# Designing a nanobody against an acyl carrier protein

The target is the acyl carrier protein of Pseudomonas viridiflava.

Target sequence: MDAEANREELTQEIIELFVSIIGFTPREAVSAQTNFIKDFDIIDDDLTCFMMQVKWRYKLNPDPGWQKIETIDEVVNLVMGKR

Starting nanobody, numbered sequentially along the chain: DVQLVESGGGLVQPGGSLRLSCAYSGSISSSFAIDWYRQAPGKERELVAGILGARSRRADSTNYADSVKGRFTISRDSAKNTVYLQMNSLKPEDTAVYYCNAAFFGGGGSYDYWGQGTQVTVSS

The predicted pose of the binder on its target:
């Protein structure tokens, strides 16, 4: 219960960060299942910008596994696994 | 055939200044995010300052660790393929090996490159 509540709060934080950083995605169009590439064609520079802000916001260390992340939910998993 | 080279480290008195350079070449471009890390003896490597890629939606936006805000400034000269870290009001706690890191996500190949580091020593 607490872990799922923490996950939901974190998911909303990461969605808000995503919407803020990307700037053109409506808040209501973004969910945990949002795929950056398939849903919005967010790749390369924009994806890098978002992932770097996640790194800085949550004080994460570099990890090669980040290269496989494509969805909001996967970013949530990354942050949950580090904290 | 990708290289990151840090330079500008040295010995400096408390209160002094240094400017570190991170020169990048090969497949690394001004689209990459560049972060400075540091590692003091016996401690874990930590984020110091970062600058986003020149073509990102938040081009050249910067981040700083709380411990260096107001004292350190990161900047990019894309024409020289170089990122700088201006370090002012240096403290003994800033003593560390400083590494630059270039990162790019989304695309084939390697996404993450590190330099060999440059030593900064702050001591009387």

All structures and binding outcomes here are computed predictions, not measurements.

## CDR3 and the target's L47 to M52 helix

Round 1. Is it correct to say that F to K at position 105, G to A at 106 and D to E at 112 outperform the starting design, our parent sequence?

Result: Incorrect; the variant is predicted to underperform badly. The binder's F105 packs against target L47, T48, M51, M52 and W66, a largely hydrophobic patch. K105 keeps a backbone hydrogen bond to T48 but packs only against D44 and L47. Lysine probably suits the patch poorly, though its effect is not isolated.

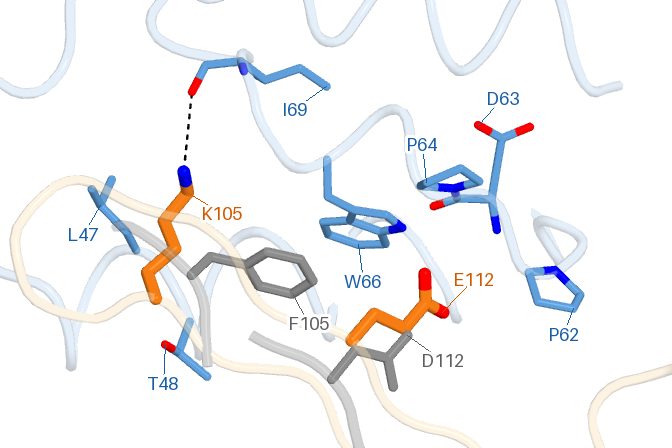
F to K at 105 and D to E at 112 near target L47, T48 and P62, with old side chains gray, new ones orange and target residues blue. Throughout, dashed lines are the polar contacts of just the one model drawn; the discussion ignores those that don't recur across predictions.

Round 2. Would ordering R to K at position 57, F to V at 105 and G to S at 106 give me a better binder?

Result: No, a worse binder is predicted. V105 retains the backbone bond to target T48 without the ring's packing, and the binder's F104 leaves target D44. K57 and S106 offer little in return.

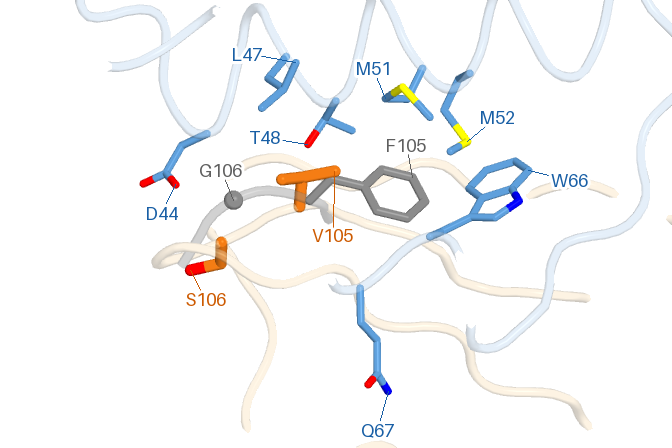
F to V at 105 and G to S at 106, with target D44, T48 and M51.

Round 3. How does binding respond to G to P at position 50, F to Y at 105 and G to H at 106?

Result: Predicted binding is severely impaired. The complex cannot be modelled with confidence, so contacts offer no explanation. Replacing two glycines could strain the binder's backbone, but that is conjecture.

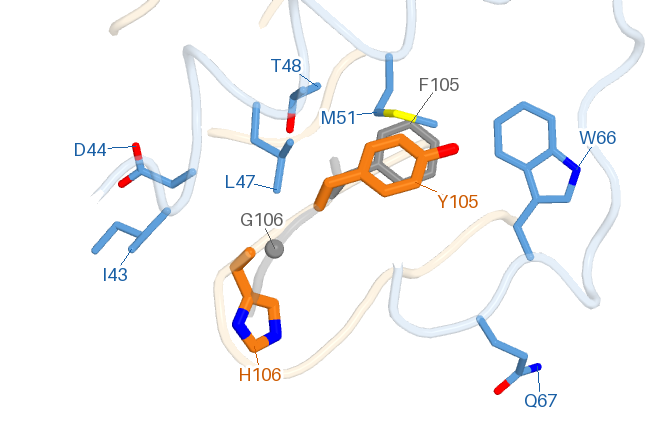
F to Y at 105 and G to H at 106, with target D44, L47 and W66.

Round 4. Is the binder worse after F to G at position 105, G to K at 106 and Y to R at 111?

Result: Yes, it is predicted to bind worse. G105 has no side chain to cover the hydrophobic patch, K106 finds no stable partner, and R111 only grazes target Q67. A new hydrogen bond from binder S56 to target D45 apparently cannot compensate.

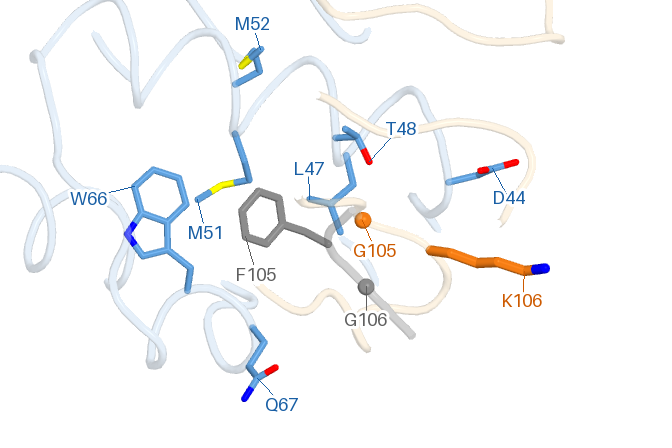
F to G at 105 and G to K at 106, with target L47, M51 and W66.

## The loops around target D44 and D45

Round 5. Do S to Y at position 56 and Y to Q at 111 make a better or a worse binder?

Result: Neither; predicted binding stays comparable. Y56 reaches target D45, which serine did not, while position 111 has no lasting contact either way. An extra contact need not bring a gain, and the parent sequence stays.

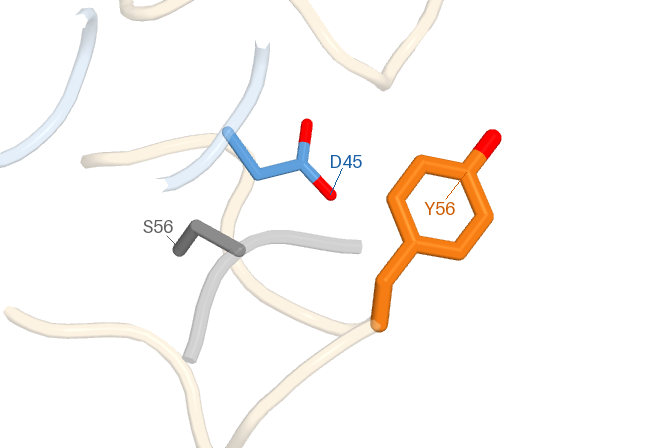
S to Y at 56 beside target D45, with the old binder laid onto the new pose.

Round 6. Is it correct that R to K at position 58, F to Y at 104 and F to V at 105 outperform the parent sequence?

Result: Incorrect; predicted performance is on par, so the parent sequence stays. K58 loses arginine's packing on target C49, but Y104 adds T48, and binder R55 engages target I21 and D46. Unlike in round 2, V105 packs against L47 and M51. Valine may therefore be tolerable when its neighbours make up the difference.

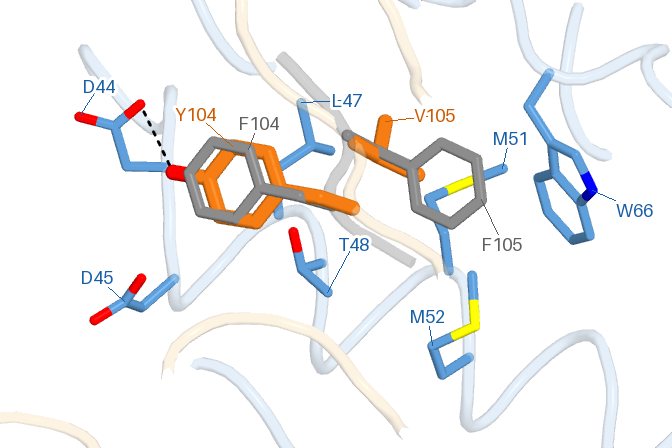
F to V at 105 and F to Y at 104, with target D44, L47 and M51.

Round 7. Would ordering A to F at position 103 and F to Y at 104 give me a better binder?

Result: Yes, a better binder is predicted, and both substitutions enter the parent sequence. Where A103 touched only target M52, F103 packs against T48, M51 and W66. Binder F105 trades some of its old partners for target F36 and I37, and Y104 adds a hydrogen bond to D44. Wider hydrophobic coverage and the new hydroxyl may both contribute.

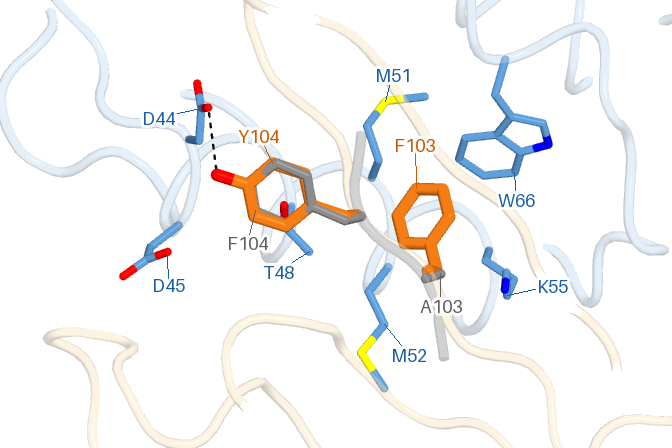
A to F at 103 and F to Y at 104, with target D44, M51 and W66.

## CDR1, CDR2 and the target's C49 to W56 face

Round 8. What happens with D to F at position 35, F to P at 105 and G to T at 106?

Result: Predicted binding is heavily impaired. The binder's D35 forms a salt bridge with target K55 and a hydrogen bond with W56; F35 can only pack there. P105, lacking an amide hydrogen, loses the backbone bond to T48, along with packing on F36, I37 and I69. Either loss could be costly.

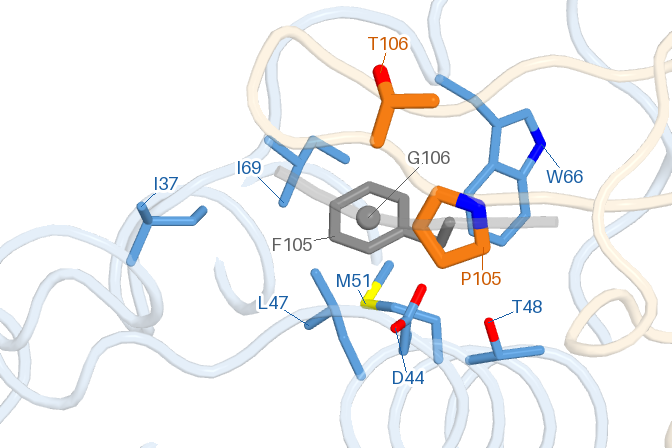
F to P at 105 and G to T at 106, with target I37, T48 and I69.

Round 9. Is the binder worse after L to F at position 52 and S to N at 56?

Result: No, it is predicted to bind about the same, and the parent sequence stays. F52 covers target C49 and M52 just as leucine did, while N56 makes no steady contact. The salt bridge from binder R57 to target D46 disappears without evident cost.

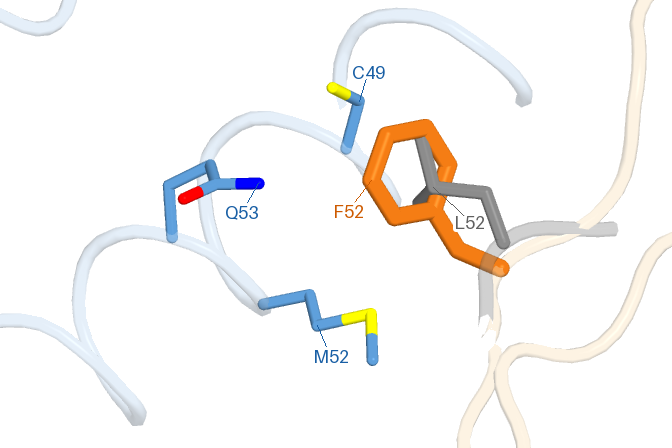
L to F at 52, with target C49, M52 and Q53.

Round 10. Do S to G at position 31, G to R at 108 and S to V at 110 make a better or a worse binder?

Result: A better one, by prediction, and all three join the parent sequence. R108 forms a salt bridge and a backbone hydrogen bond with target D44, where glycine had no partner. V110 swaps serine's hydrogen bond to the Q67 backbone for packing on W66 and Q67. G31 brushes D45 and T48, and binder R55 pairs with D45. Charge pairing and added packing are both plausible causes.

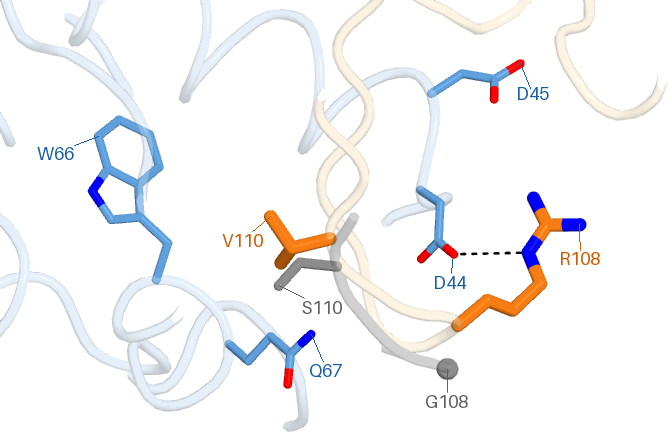
S to V at 110 and G to R at 108, with target D44, W66 and Q67.

Round 11. Is it correct that D to R at position 35 and L to F at 52 outperform the parent sequence?

Result: Incorrect; they are predicted to underperform. R35 finds a salt bridge with target D63, but puts positive charge beside K55 and drops the hydrogen bond to W56. Binder N101 also loses its bond to K55. F52 keeps leucine's contacts and seemed harmless in round 9, making the charge reversal the likelier cause.

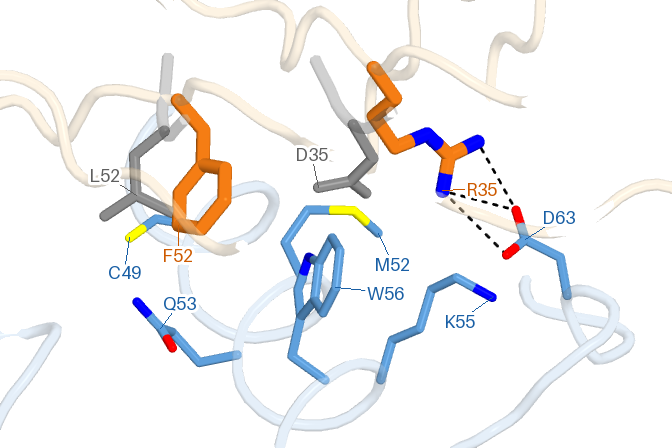
L to F at 52 and D to R at 35, with target M52, K55 and D63.

Round 12. Would ordering G to I at position 31, I to L at 34 and D to G at 35 give me a better binder?

Result: No, a worse binder is expected. I31 packs against target D45 and L34 remains marginal, while G35 gives up the bonds to K55 and W56. Every variant lacking the binder's D35 has fared worse, suggesting that its carboxylate matters, although it never changes alone.

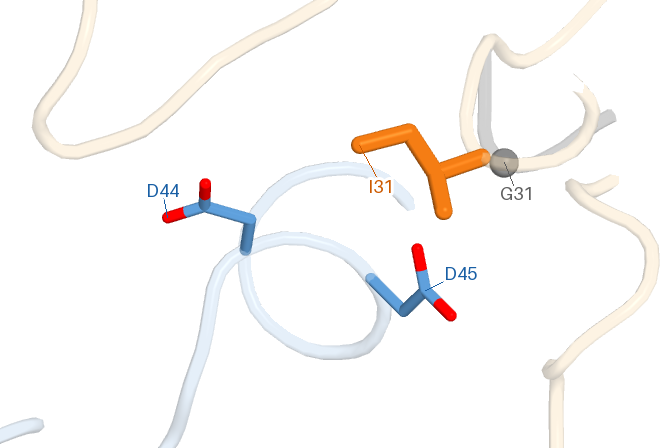
G to I at 31, with target D44 and D45.

## The CDR3 side chains

Round 13. How does binding respond to S to G at position 56, Y to R at 104 and G to L at 107?

Result: Predicted binding is impaired. R104 replaces tyrosine's hydrogen bond with salt bridges to target D44 and D45, and L107 adds packing on I37. However, binder F105 and R108 each lose a backbone bond, to target T48 and D44 respectively. The loop's fit may matter more than extra charge.

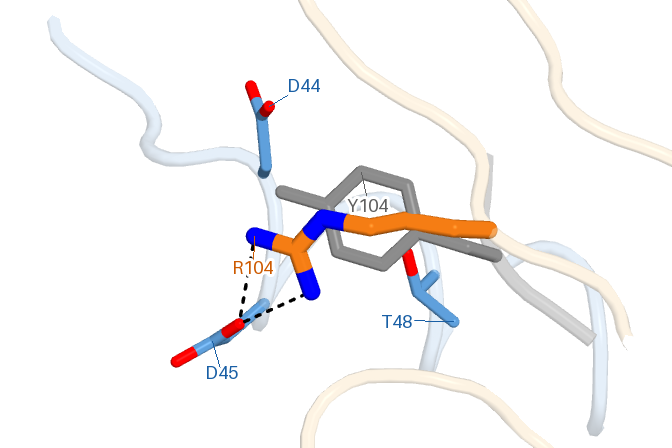
Y to R at 104, with target D44, D45 and T48.

Round 14. Is the binder worse after R to K at position 57, F to H at 103 and G to A at 107?

Result: Yes, it is predicted to bind far worse. H103 loses phenylalanine's contact with target M51, and binder F105 slips off target F36 and I69. K57 also drops the salt bridge to D46, while A107 keeps its bond to D44. Polar histidine probably suits this greasy surface poorly.

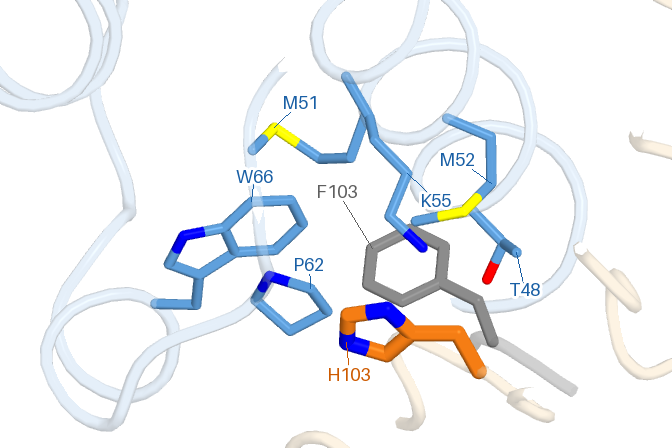
F to H at 103, with target M51, M52 and W66.

Round 15. Do G to N at position 31, R to F at 57 and F to Y at 105 make a better or a worse binder?

Result: A much worse one is predicted. Y105 hydrogen bonds to the backbone of target I69 but loses F36, W66 and a backbone bond to T48. F57 trades the D46 salt bridge for packing, and N31 only skims D45. With round 3, this hints that the hydroxyl at 105 is hard to accommodate.

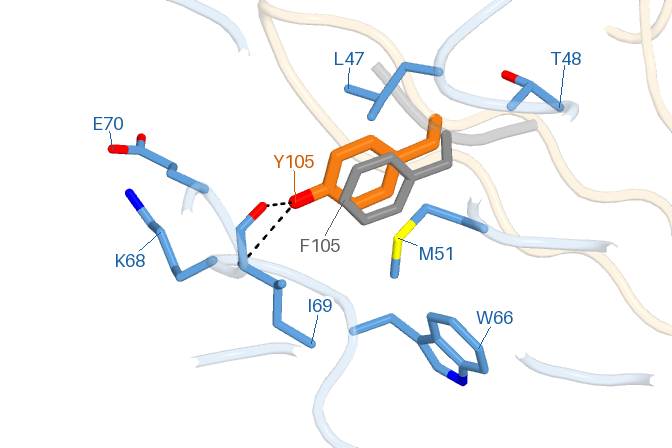
F to Y at 105, with target T48, W66 and I69.

## CDR2 and the edges of the hydrophobic patch

Round 16. Is it correct that L to F at position 52, R to Y at 57 and V to F at 110 outperform the parent sequence?

Result: Incorrect; predicted performance is level, and the parent sequence stays. F52 extends to target D45 and T48, F110 extends to P62 and D63, and Y57 loses the D46 salt bridge. These changes may cancel, or each may matter little.

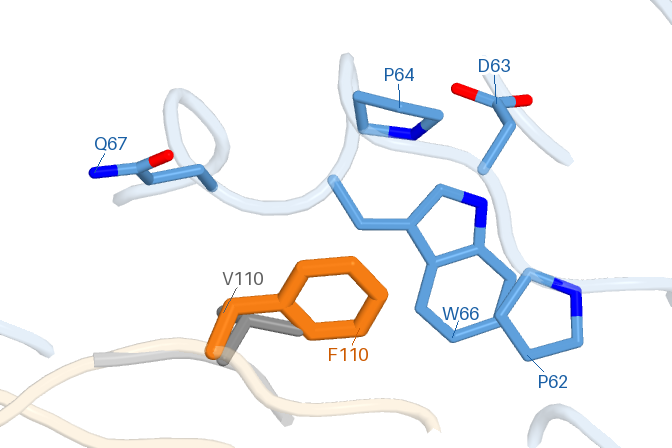
V to F at 110, with target P62, D63, W66 and Q67.

Round 17. Would ordering L to V at position 52, G to L at 53 and G to Y at 107 give me a better binder?

Result: Yes, a better binder is predicted, and all three are carried forward. Y107 trades glycine's bond to target D44 for packing on I37, I42 and L47 and a hydrogen bond to the I42 backbone. V52 keeps C49 but releases M52, and L53 grazes D45. The backbone of binder G31 now bonds to target D45 and T48. Tyrosine's reach is an appealing explanation, but the CDR2 substitutions may share the credit.

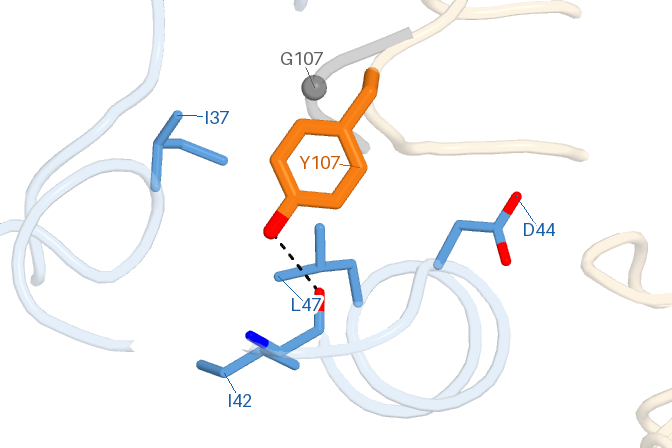
G to Y at 107, with target I37, I42 and L47.

Round 18. What happens with A to R at position 33, L to Y at 53 and V to S at 110?

Result: Predicted binding is sharply impaired. Y53 and S110 keep their predecessors' contacts, while R33 adds target T48 to alanine's packing on M52. Binder G31 and R55 lose backbone bonds to target T48 and D45 respectively. Arginine may crowd a spot that suits a small side chain.

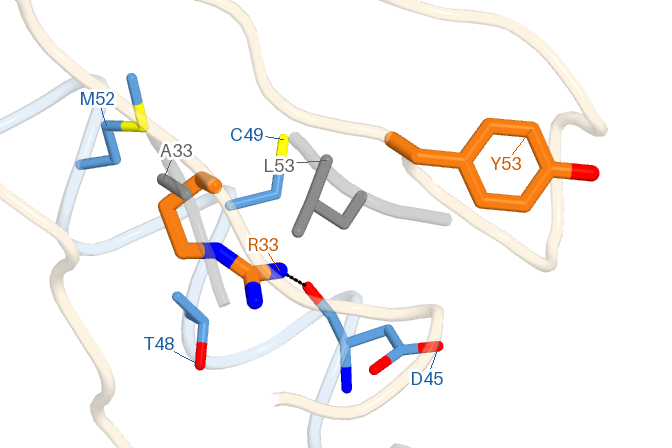
A to R at 33 and L to Y at 53, with target D45, T48 and M52.

## What this target wants

The best design comes from round 17 and combines the substitutions of rounds 7, 10 and 17. It is predicted to bind far better than the start, with a confidently modelled interface.

Final sequence: DVQLVESGGGLVQPGGSLRLSCAYSGSISSGFAIDWYRQAPGKERELVAGIVLARSRRADSTNYADSVKGRFTISRDSAKNTVYLQMNSLKPEDTAVYYCNAFYFGYRGVYDYWGQGTQVTVSS

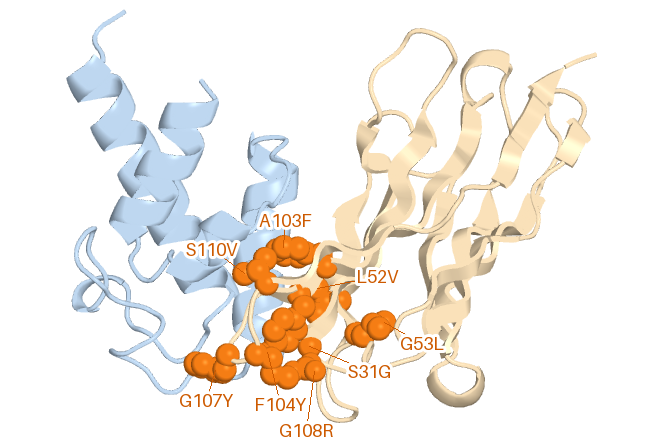
The final complex, with the target pale blue, the binder pale orange and side chains that differ from the start as orange spheres.

Because substitutions came in groups, these preferences are inferences. The predictions favor a hydrophobic CDR3 core: binder F103 and F105 over target F36, L47, M51, M52 and W66, with the backbone at 105 bonded to T48. Binder Y107 extends this toward target I37 and I42, and V110 covers W66 and Q67.

Around that core, they favor matched polar groups. Binder D35, helped by Y37 and N101, holds target K55, while Y104, R55 and R58 meet the acidic run from target D44 to D46. Small residues appear to suit binder positions 31 and 33, whereas 52 accepts several hydrophobic side chains.

The predictions argue against removing or reversing the charge at 35, histidine at 103, arginine at 33, and lysine, glycine, proline or tyrosine at 105. They also discourage adding contacts at the expense of CDR3's backbone bonds to target T48.